# A nanobody against a precorrin-2 dehydrogenase family protein

The surface covered by this nanobody centers on an exposed strand, where hydrophobic and acidic side chains alternate, and extends to neighboring helices and loops. It belongs to a precorrin-2 dehydrogenase/sirohydrochlorin ferrochelatase family protein from Thiomicrorhabdus chilensis, and the sequence used may be one domain of that protein. All structures and binding outcomes here were computed, and none was tested by experiment.

Target sequence: MEHLPILVNLKGKHCLVVGGGEEAANKADLLIRAGAILTVIAPHMSEAMRKHLSAGHIVWDIEQFSAEAMSHVPRPCFVVSVAENASINRAVARYCQQHHILVSLLGEREQSNFLFFNED

Starting nanobody: QVQLVESGGGLVQPGGRLRLSCAASGFTFSDFFFQWYRQSPGTERELVAAISNKKGLTDYGDSVKGRFTISRDNAKTTVYLEMNSLKPEDTATYYCSANVGGVFYWGRGTQVTVSS

In silico complex, binder last:
């Protein structure tokens, strides 16, 4: 067994999404429905993500991801990176490794600590 | 204790200009991200503009891009929305919002009415 399936209670827990596109909005929807307190770091957002923002379900830090951007983000229990730029995903991975934070990186199965269930 | 007070709304003709202000108090202003939202009766709240706590990064709703400009003055602890080429569809209550550390704060809103 390469991965251990678990059920995680995210109600009231801080989570971070890096990226503002359609895939980021899909992951944000899952985390919002799980009751997470969600921050999104992205320099711009798709219409789907803006709907989450307008509904009051996310906090938007409008900026590029960096280690410095994390100074204003409550320590997340999970990070999900859906950035289109591979260098951003690598920076997220390095930050999470250094700070012992579980990360899921879209398209980077080998560098991810967890995967979303039914994401084959 | 965080307070956001909007001002500068009013009645203006199509093609006109307005400048909205959001005076902020009760926190370290330079740490906060700011947004302007608007809402007309019977519609969902809509993001108008956003500005980072760091220099130069802004974003706008598609319907206002090129006509509205968000800015901030850290010394005056005030966020601005410069509104140019106003259209009747810009008629709404405009709200200032601030966030840091996962927490949102809202102002009470200021009315903008664009009619001939």
């Amino acid at each position: 067994m390469e991965h251990l399936p678990i059920l995680v209670n995210l109600k009231g827990k801080h989570c971070l999404v890096v990226g503002g596109g359609e895939e980021a909005a899909n992951k944000a929807d899952l985390l919002i429905r799980a009751g997470a307190i969600l921050t999104v770091i992205a320099p711009h957002m798709s219409e789907a993500m803006r709907k989450h923002l307008s509904a009051g379900h996310i906090v938007w830090d409008i900026e590029q991801f960096s280690a410095e951007a994390m100074s204003h983000v409550p320590r997340p229990c999970f990070v999900v990176s859906v950035a289109e730029n591979a260098s951003i995903n690598r920076a997220v991975a390095r930050y999470c490794q250094q700070h012992h934070i579980l990360v899921s990186l879209l398209g980077e199965r080998e560098q991810s600590n967890f995967l979303f269930f039914n994401e084959d | 204790q965080v307070q956001l007070v909007e001002s500068g709304g009013g009645l203006v003709q199509p093609g006109g200009r307005l400048r909205l202000s959001c005076a902020a108090s009760g926190f370290t202003f330079s740490d906060f991200f700011f947004q302007w939202y608007r809402q007309s009766p019977g519609t969902e709240r809509e993001l108008v503009a956003a500005i980072s706590n760091k220099k130069g990064l802004t974003d706008y709703g598609d319907s206002v891009k090129g006509r509205f400009t968000i800015s901030r003055d850290n010394a005056k602890t005030t966020v601005y929305l410069e509104m140019n080429s106003l259209k009747p569809e810009d008629t709404a209550t405009y709200y200032c919002s601030a966030n840091v550390g996962g927490v949102f704060y809202w102002g009470r809103g200021t009315q903008v009415t664009v009619s001939s």

Residues are numbered sequentially along each chain, without an antibody numbering scheme. At the start, the binder's Phe33, Ala50, Ser52, Leu57 and Asn99 lay along the target's Val59 to Glu63. The binder's Asp31, Asn53 and Gly101 met target His72, while its Asp59 formed a salt bridge with target Arg50.

Every mutation was made in the binder. Each candidate was built from and compared with the template, meaning the best design up to that point.

1. Ile51 to Leu, in CDR2, was predicted to impair binding. The isoleucine had only grazed target Ile62, yet with leucine the model could not place the nanobody reliably. So marginal a contact does not explain the result. This side chain usually points into a nanobody's core, so its shape may matter for supporting the loop.

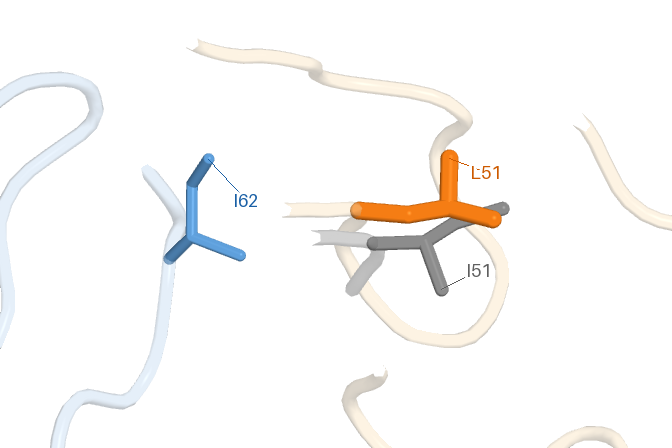
Ile51 to Leu near target Ile62, with the old side chain in gray, the new one in orange and the target in blue. The close-ups each come from a single predicted structure, whose polar contacts are dashed; a bond that most other predictions lack is treated as absent in the text.

2. With Val100 to His, in CDR3, predicted affinity increased. Valine had scarcely reached target His72, whereas histidine packed against it. The longer, flat side chain probably offered a better surface for the target's imidazole ring. This candidate became the template.

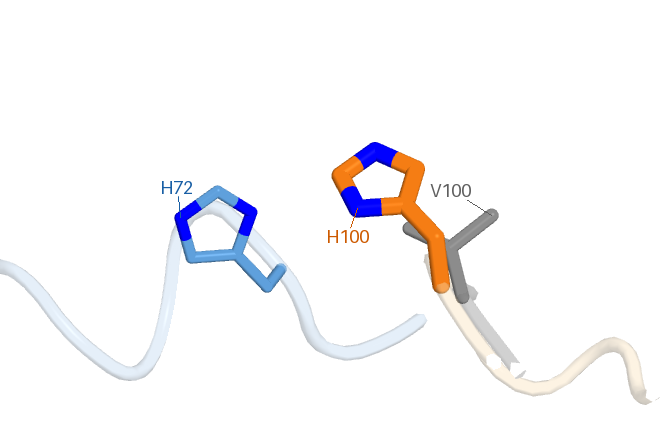
Val100 to His beside target His72.

3. Phe33 to Tyr in CDR1, with Ile51 to Val and Ser52 to Ala in CDR2, was computed to be unfavorable. Tyrosine kept the ring's packing on target Asp61, Ile62 and Glu63 and added a hydrogen bond to Glu63. Alanine still rested on target Ile62, and valine still brushed it. These contacts show no obvious loss, and the cost cannot be assigned to any one mutation.

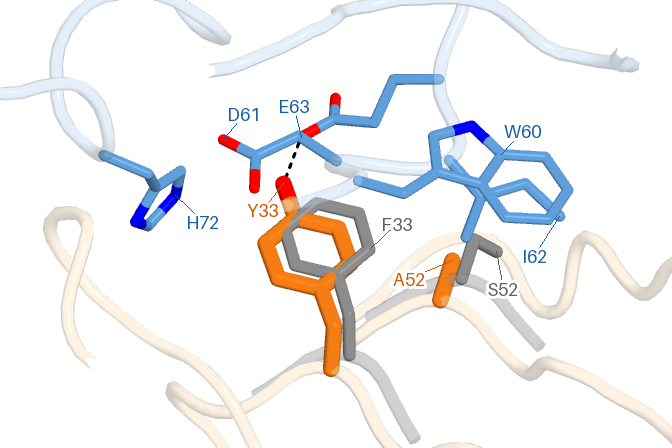
Phe33 to Tyr and Ser52 to Ala, with target Trp60 to Glu63 and His72.

4. Combining Phe33 to Tyr, Ile51 to Phe and His100 to Gln was predicted to weaken binding greatly. No dependable binding arrangement emerged. Tyr33 had been compatible with docking in candidate 3, so suspicion fell more on the added bulk at position 51 or the removal of the ring that met target His72, though neither was isolated.

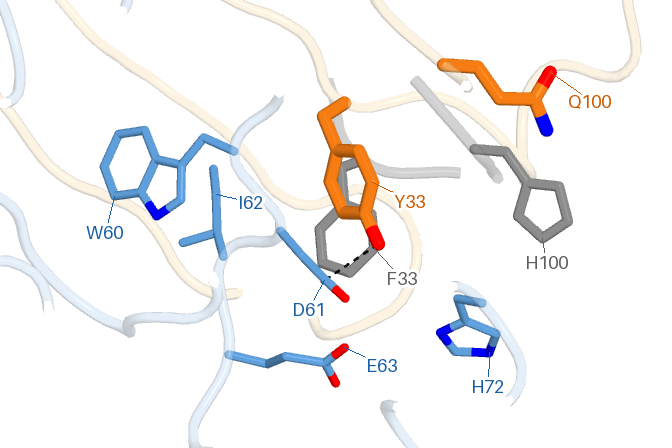
Phe33 to Tyr and His100 to Gln, with target Trp60 to Glu63 and His72.

5. Ser52 to Ile made the nanobody far less likely to bind, by the model. The small serine had sat directly against target Ile62, and with isoleucine the complex had no well-defined geometry. A hydrophobic partner might seem suited to Ile62, but there was probably too little room for one this large.

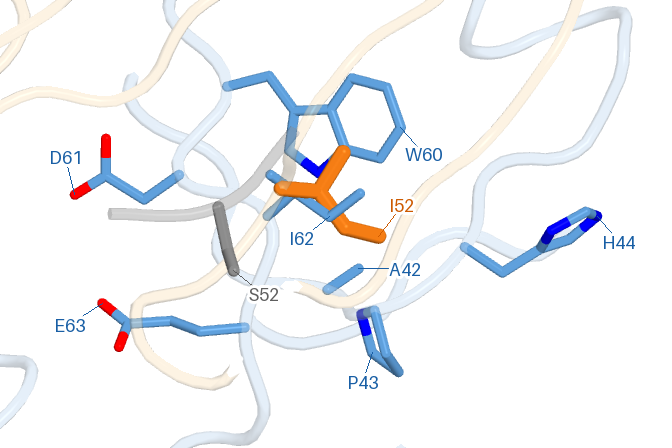
Ser52 to Ile, laid onto the template's pose, with target Pro43, His44 and Trp60 to Glu63.

6. For Ser52 to Thr, predicted affinity decreased sharply. Serine's packing on target Ile62 again gave way to an uncertain placement of the whole binder. Threonine keeps the hydroxyl and adds only a methyl group, but like isoleucine it branches next to the backbone. Since the alanine in candidate 3 still docked, crowding was the likeliest explanation.

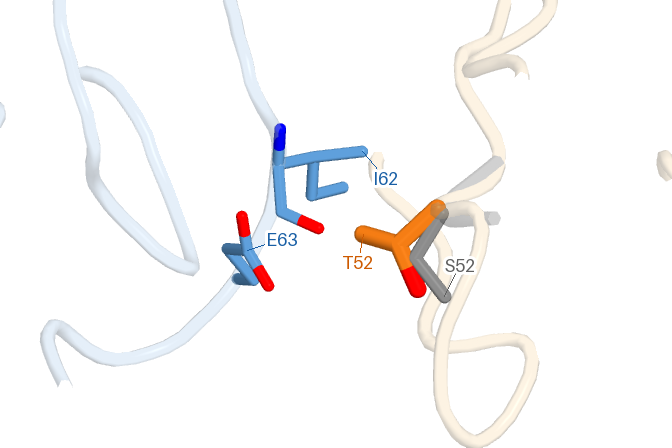
Ser52 to Thr, laid onto the template's pose, with target Ile62 and Glu63.

7. Gly102 to Lys, in CDR3, left predicted binding essentially unchanged. Glycine had lightly touched target Thr39, Val59, His72 and Pro74. Lysine packed on Pro74, and the binder's Phe33 gained contact with target His72. The position evidently had room for a long side chain, but filling it did not displace the template.

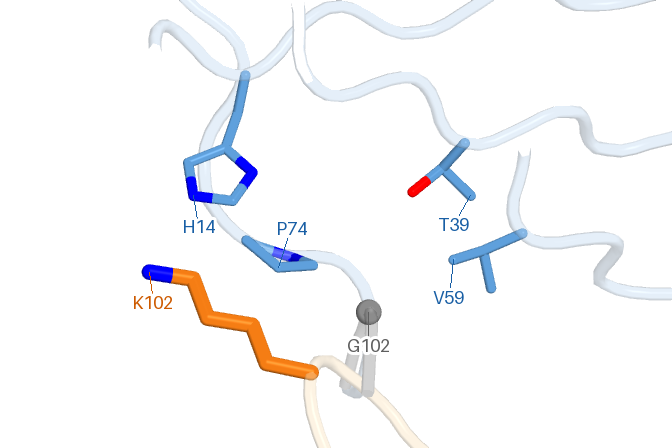
Gly102 to Lys, with target His14, Thr39, Val59 and Pro74.

8. Lys55 to Phe, in CDR2, was predicted to weaken binding. Neither residue held a steady contact with the target, so direct interactions offered no explanation. The mutation did remove a positive charge near the target's acidic Glu63 and Glu68, which may have cost some longer-range attraction.

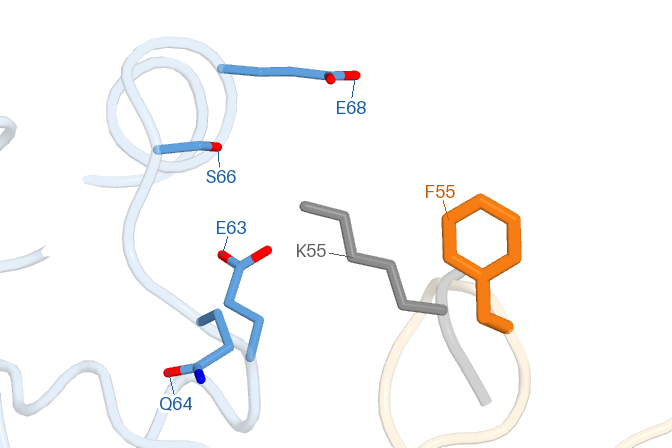
Lys55 to Phe, with target Glu63, Gln64, Ser66 and Glu68.

9. Phe33 to Gly was computed to be strongly unfavorable. The phenyl ring had spanned target Asp61, Ile62 and Glu63, and without it the model settled on no convincing complex. Glycine probably left a gap over the central strand and may also have loosened the binder's backbone.

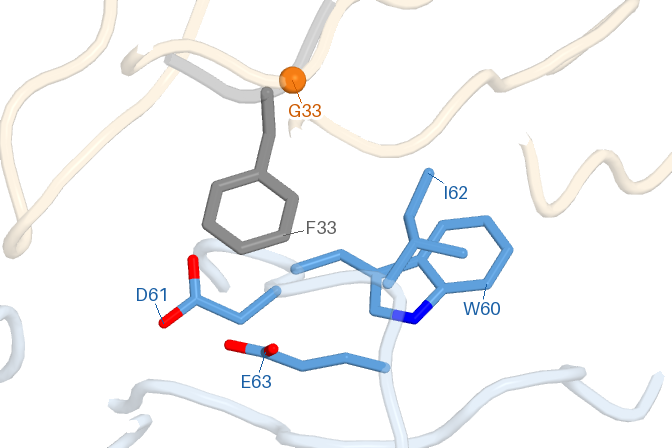
Phe33 to Gly opposite target Trp60 to Glu63.

10. Predicted affinity decreased with Thr58 to Tyr, in CDR2. Threonine had skimmed target Ile62, and the much larger tyrosine only skimmed Ile62 and His44. Elsewhere, the binder's Ser52 gained a hydrogen bond to the backbone of target Ile62, and its Lys54 formed a salt bridge with target Glu63. These apparent gains left the decline unexplained.

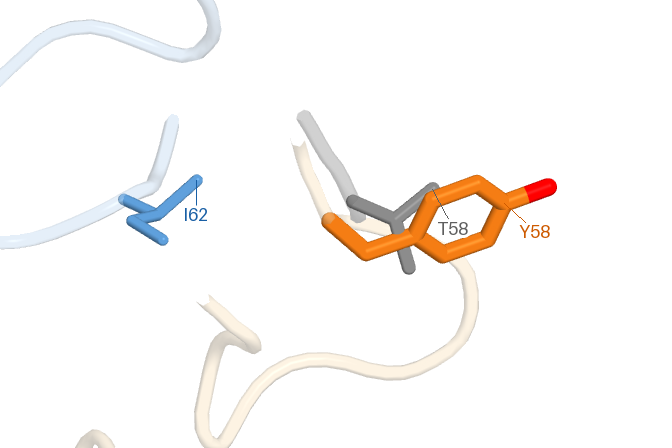
Thr58 to Tyr near target Ile62.

11. Together, Phe33 to Leu, Ala50 to Gly and Thr58 to Ser were predicted to impair binding severely. The original residues had respectively covered target Asp61 to Glu63, packed on Trp60 and grazed Ile62. With all of them made smaller, the binder's position became unreliable. Lost packing along the strand was a plausible cause, but the individual effects could not be separated.

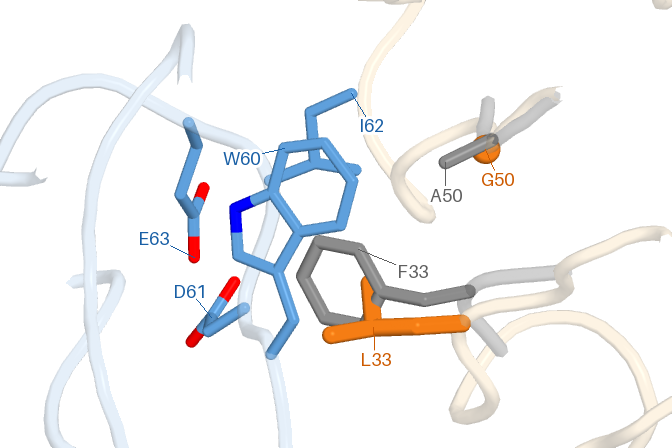
Phe33 to Leu and Ala50 to Gly, with target Trp60 to Glu63.

12. Asp31 to Lys, in CDR1, was predicted to strengthen binding. In the template, aspartate made only a glancing contact with target His72, and lysine made no consistent contact at all. The bonds from the binder's Ser52 and Lys54 seen in candidate 10 reappeared, but that candidate showed they were no guarantee of improvement. Reversing the charge may instead have suited a surface carrying target Asp61, Glu63 and Glu68. Lys31 was carried forward.

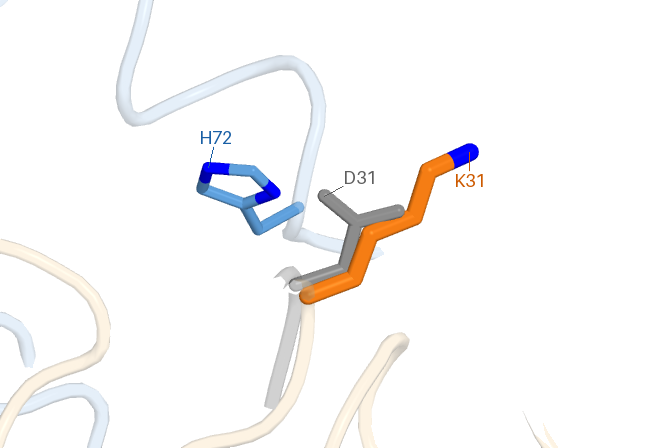
Asp31 to Lys near target His72.

13. After Gly101 to Asn, in CDR3, the nanobody was more likely to bind, by the model. Both residues made the same backbone-to-backbone hydrogen bond with target His72. The binder's Lys54 gained a salt bridge with target Glu68, while its Arg45 and Asp59 lost hydrogen bonds to target Ser54 and the Met45 backbone, respectively. This exchange did not clearly explain the gain, though replacing flexible glycine may have steadied the loop. Asn101 joined the template.

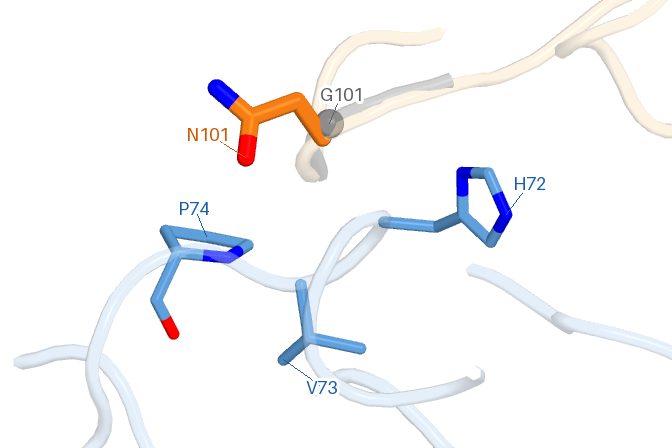
Gly101 to Asn, with target His72, Val73 and Pro74.

14. Phe33 to His, Asn53 to Thr and Phe104 to Gln, one in each CDR, were jointly predicted to improve binding. Histidine preserved the ring's packing on target Asp61, Ile62, Glu63 and His72 and added a hydrogen bond to Glu63. Thr53 traded asparagine's hydrogen bond with target His72 for backbone and side-chain bonds to Glu63. Phe104 had by then lost steady contact, and glutamine just brushed target Ile58 and Val59. The binder's Lys31, Gln35 and Arg45 gained hydrogen bonds to target His72, Trp60 and Ser54, respectively, while its Ser52 lost the bond to target Ile62 and its Lys54 the salt bridge to Glu63. Better pairing with Glu63 may have helped, but no single mutation could be credited. All three entered the template.

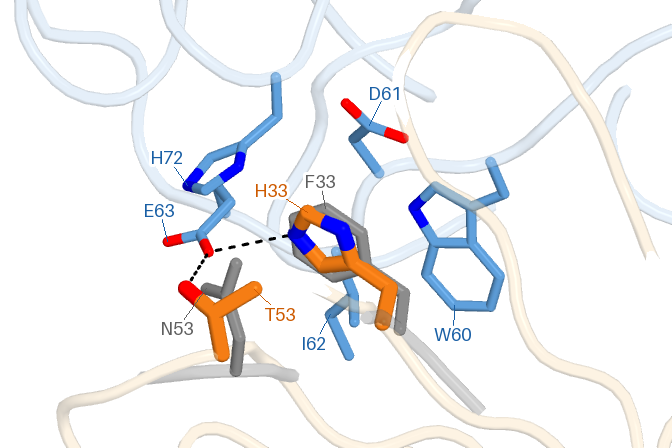
Phe33 to His and Asn53 to Thr, with target Trp60 to Glu63 and His72.

15. Gly102 to Arg was computed to be about neutral. Where glycine had made only light contacts, arginine packed on target His14, Ile37, Val59 and Pro74 and hydrogen-bonded to Thr39 and the Leu38 backbone. Among other shifts, target Arg50 lost its salt bridge with the binder's Asp59 and its hydrogen bond with the binder's Tyr60. Gains and losses may have canceled, although lysine here had also brought no benefit. Glycine was retained.

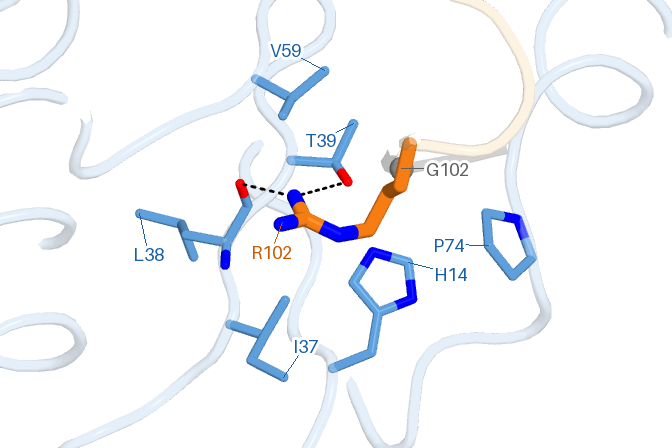
Gly102 to Arg, with target His14, Ile37, Leu38, Thr39, Val59 and Pro74.

16. Ile51 to Tyr was predicted to impair binding. Like isoleucine, tyrosine hardly touched target Ile62. The binder's His33 and Ser52 gained hydrogen bonds to the backbone of that residue, but its Lys31 and His33 lost interactions with target His72, and its Gln35 lost the bond to target Trp60. As with leucine, the effect was probably indirect, through altered support for the binding loops.

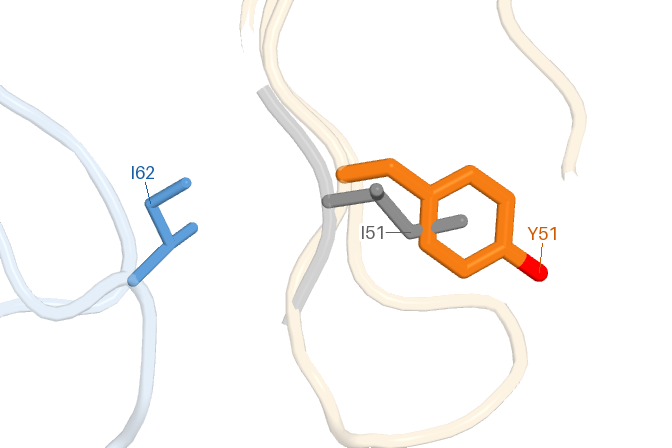
Ile51 to Tyr near target Ile62.

The best design was candidate 14, which had a confidently modelled interface and was predicted to bind far better than the starting nanobody. It carried Asp31 to Lys, Phe33 to His, Asn53 to Thr, Val100 to His, Gly101 to Asn and Phe104 to Gln.

Final nanobody: QVQLVESGGGLVQPGGRLRLSCAASGFTFSKFHFQWYRQSPGTERELVAAISTKKGLTDYGDSVKGRFTISRDNAKTTVYLEMNSLKPEDTATYYCSANHNGVQYWGRGTQVTVSS

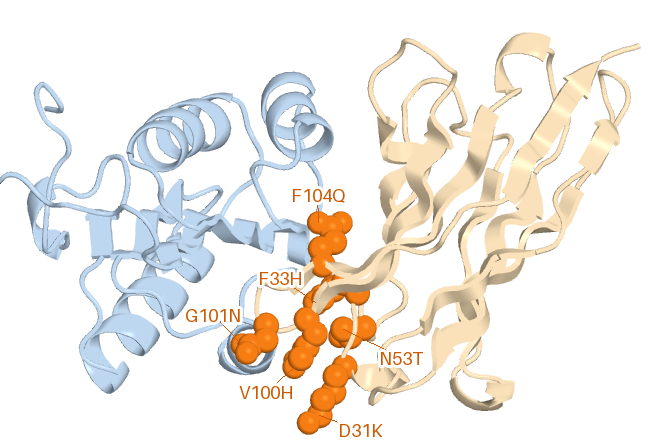
The final complex, with the target in pale blue, the binder in pale orange and the side chains that differ from the start as orange spheres.

The predictions favor a binder that fits closely over the target's Val59 to Glu63. That meant a ring at binder position 33, a small, unbranched residue at 52, and packing from Ala50, Leu47 and Leu57 around target Trp60 and Ile62. The target's acidic groups were met by hydrogen-bond donors, with binder Asn99 serving Asp61, and His33 and Thr53 serving Glu63. On either flank, target His72 took packing from binder His100 and a backbone bond from Asn101, while target Arg50 paired with binder Asp59. Lysine was preferred to aspartate at binder position 31 and to phenylalanine at 55.

In the binder, the predictions argue against removing the ring at 33, branching at 52, replacing Ile51 or putting a bulky aromatic at 58. Long basic side chains at 102 were tolerated, but their added contacts brought no predicted advantage.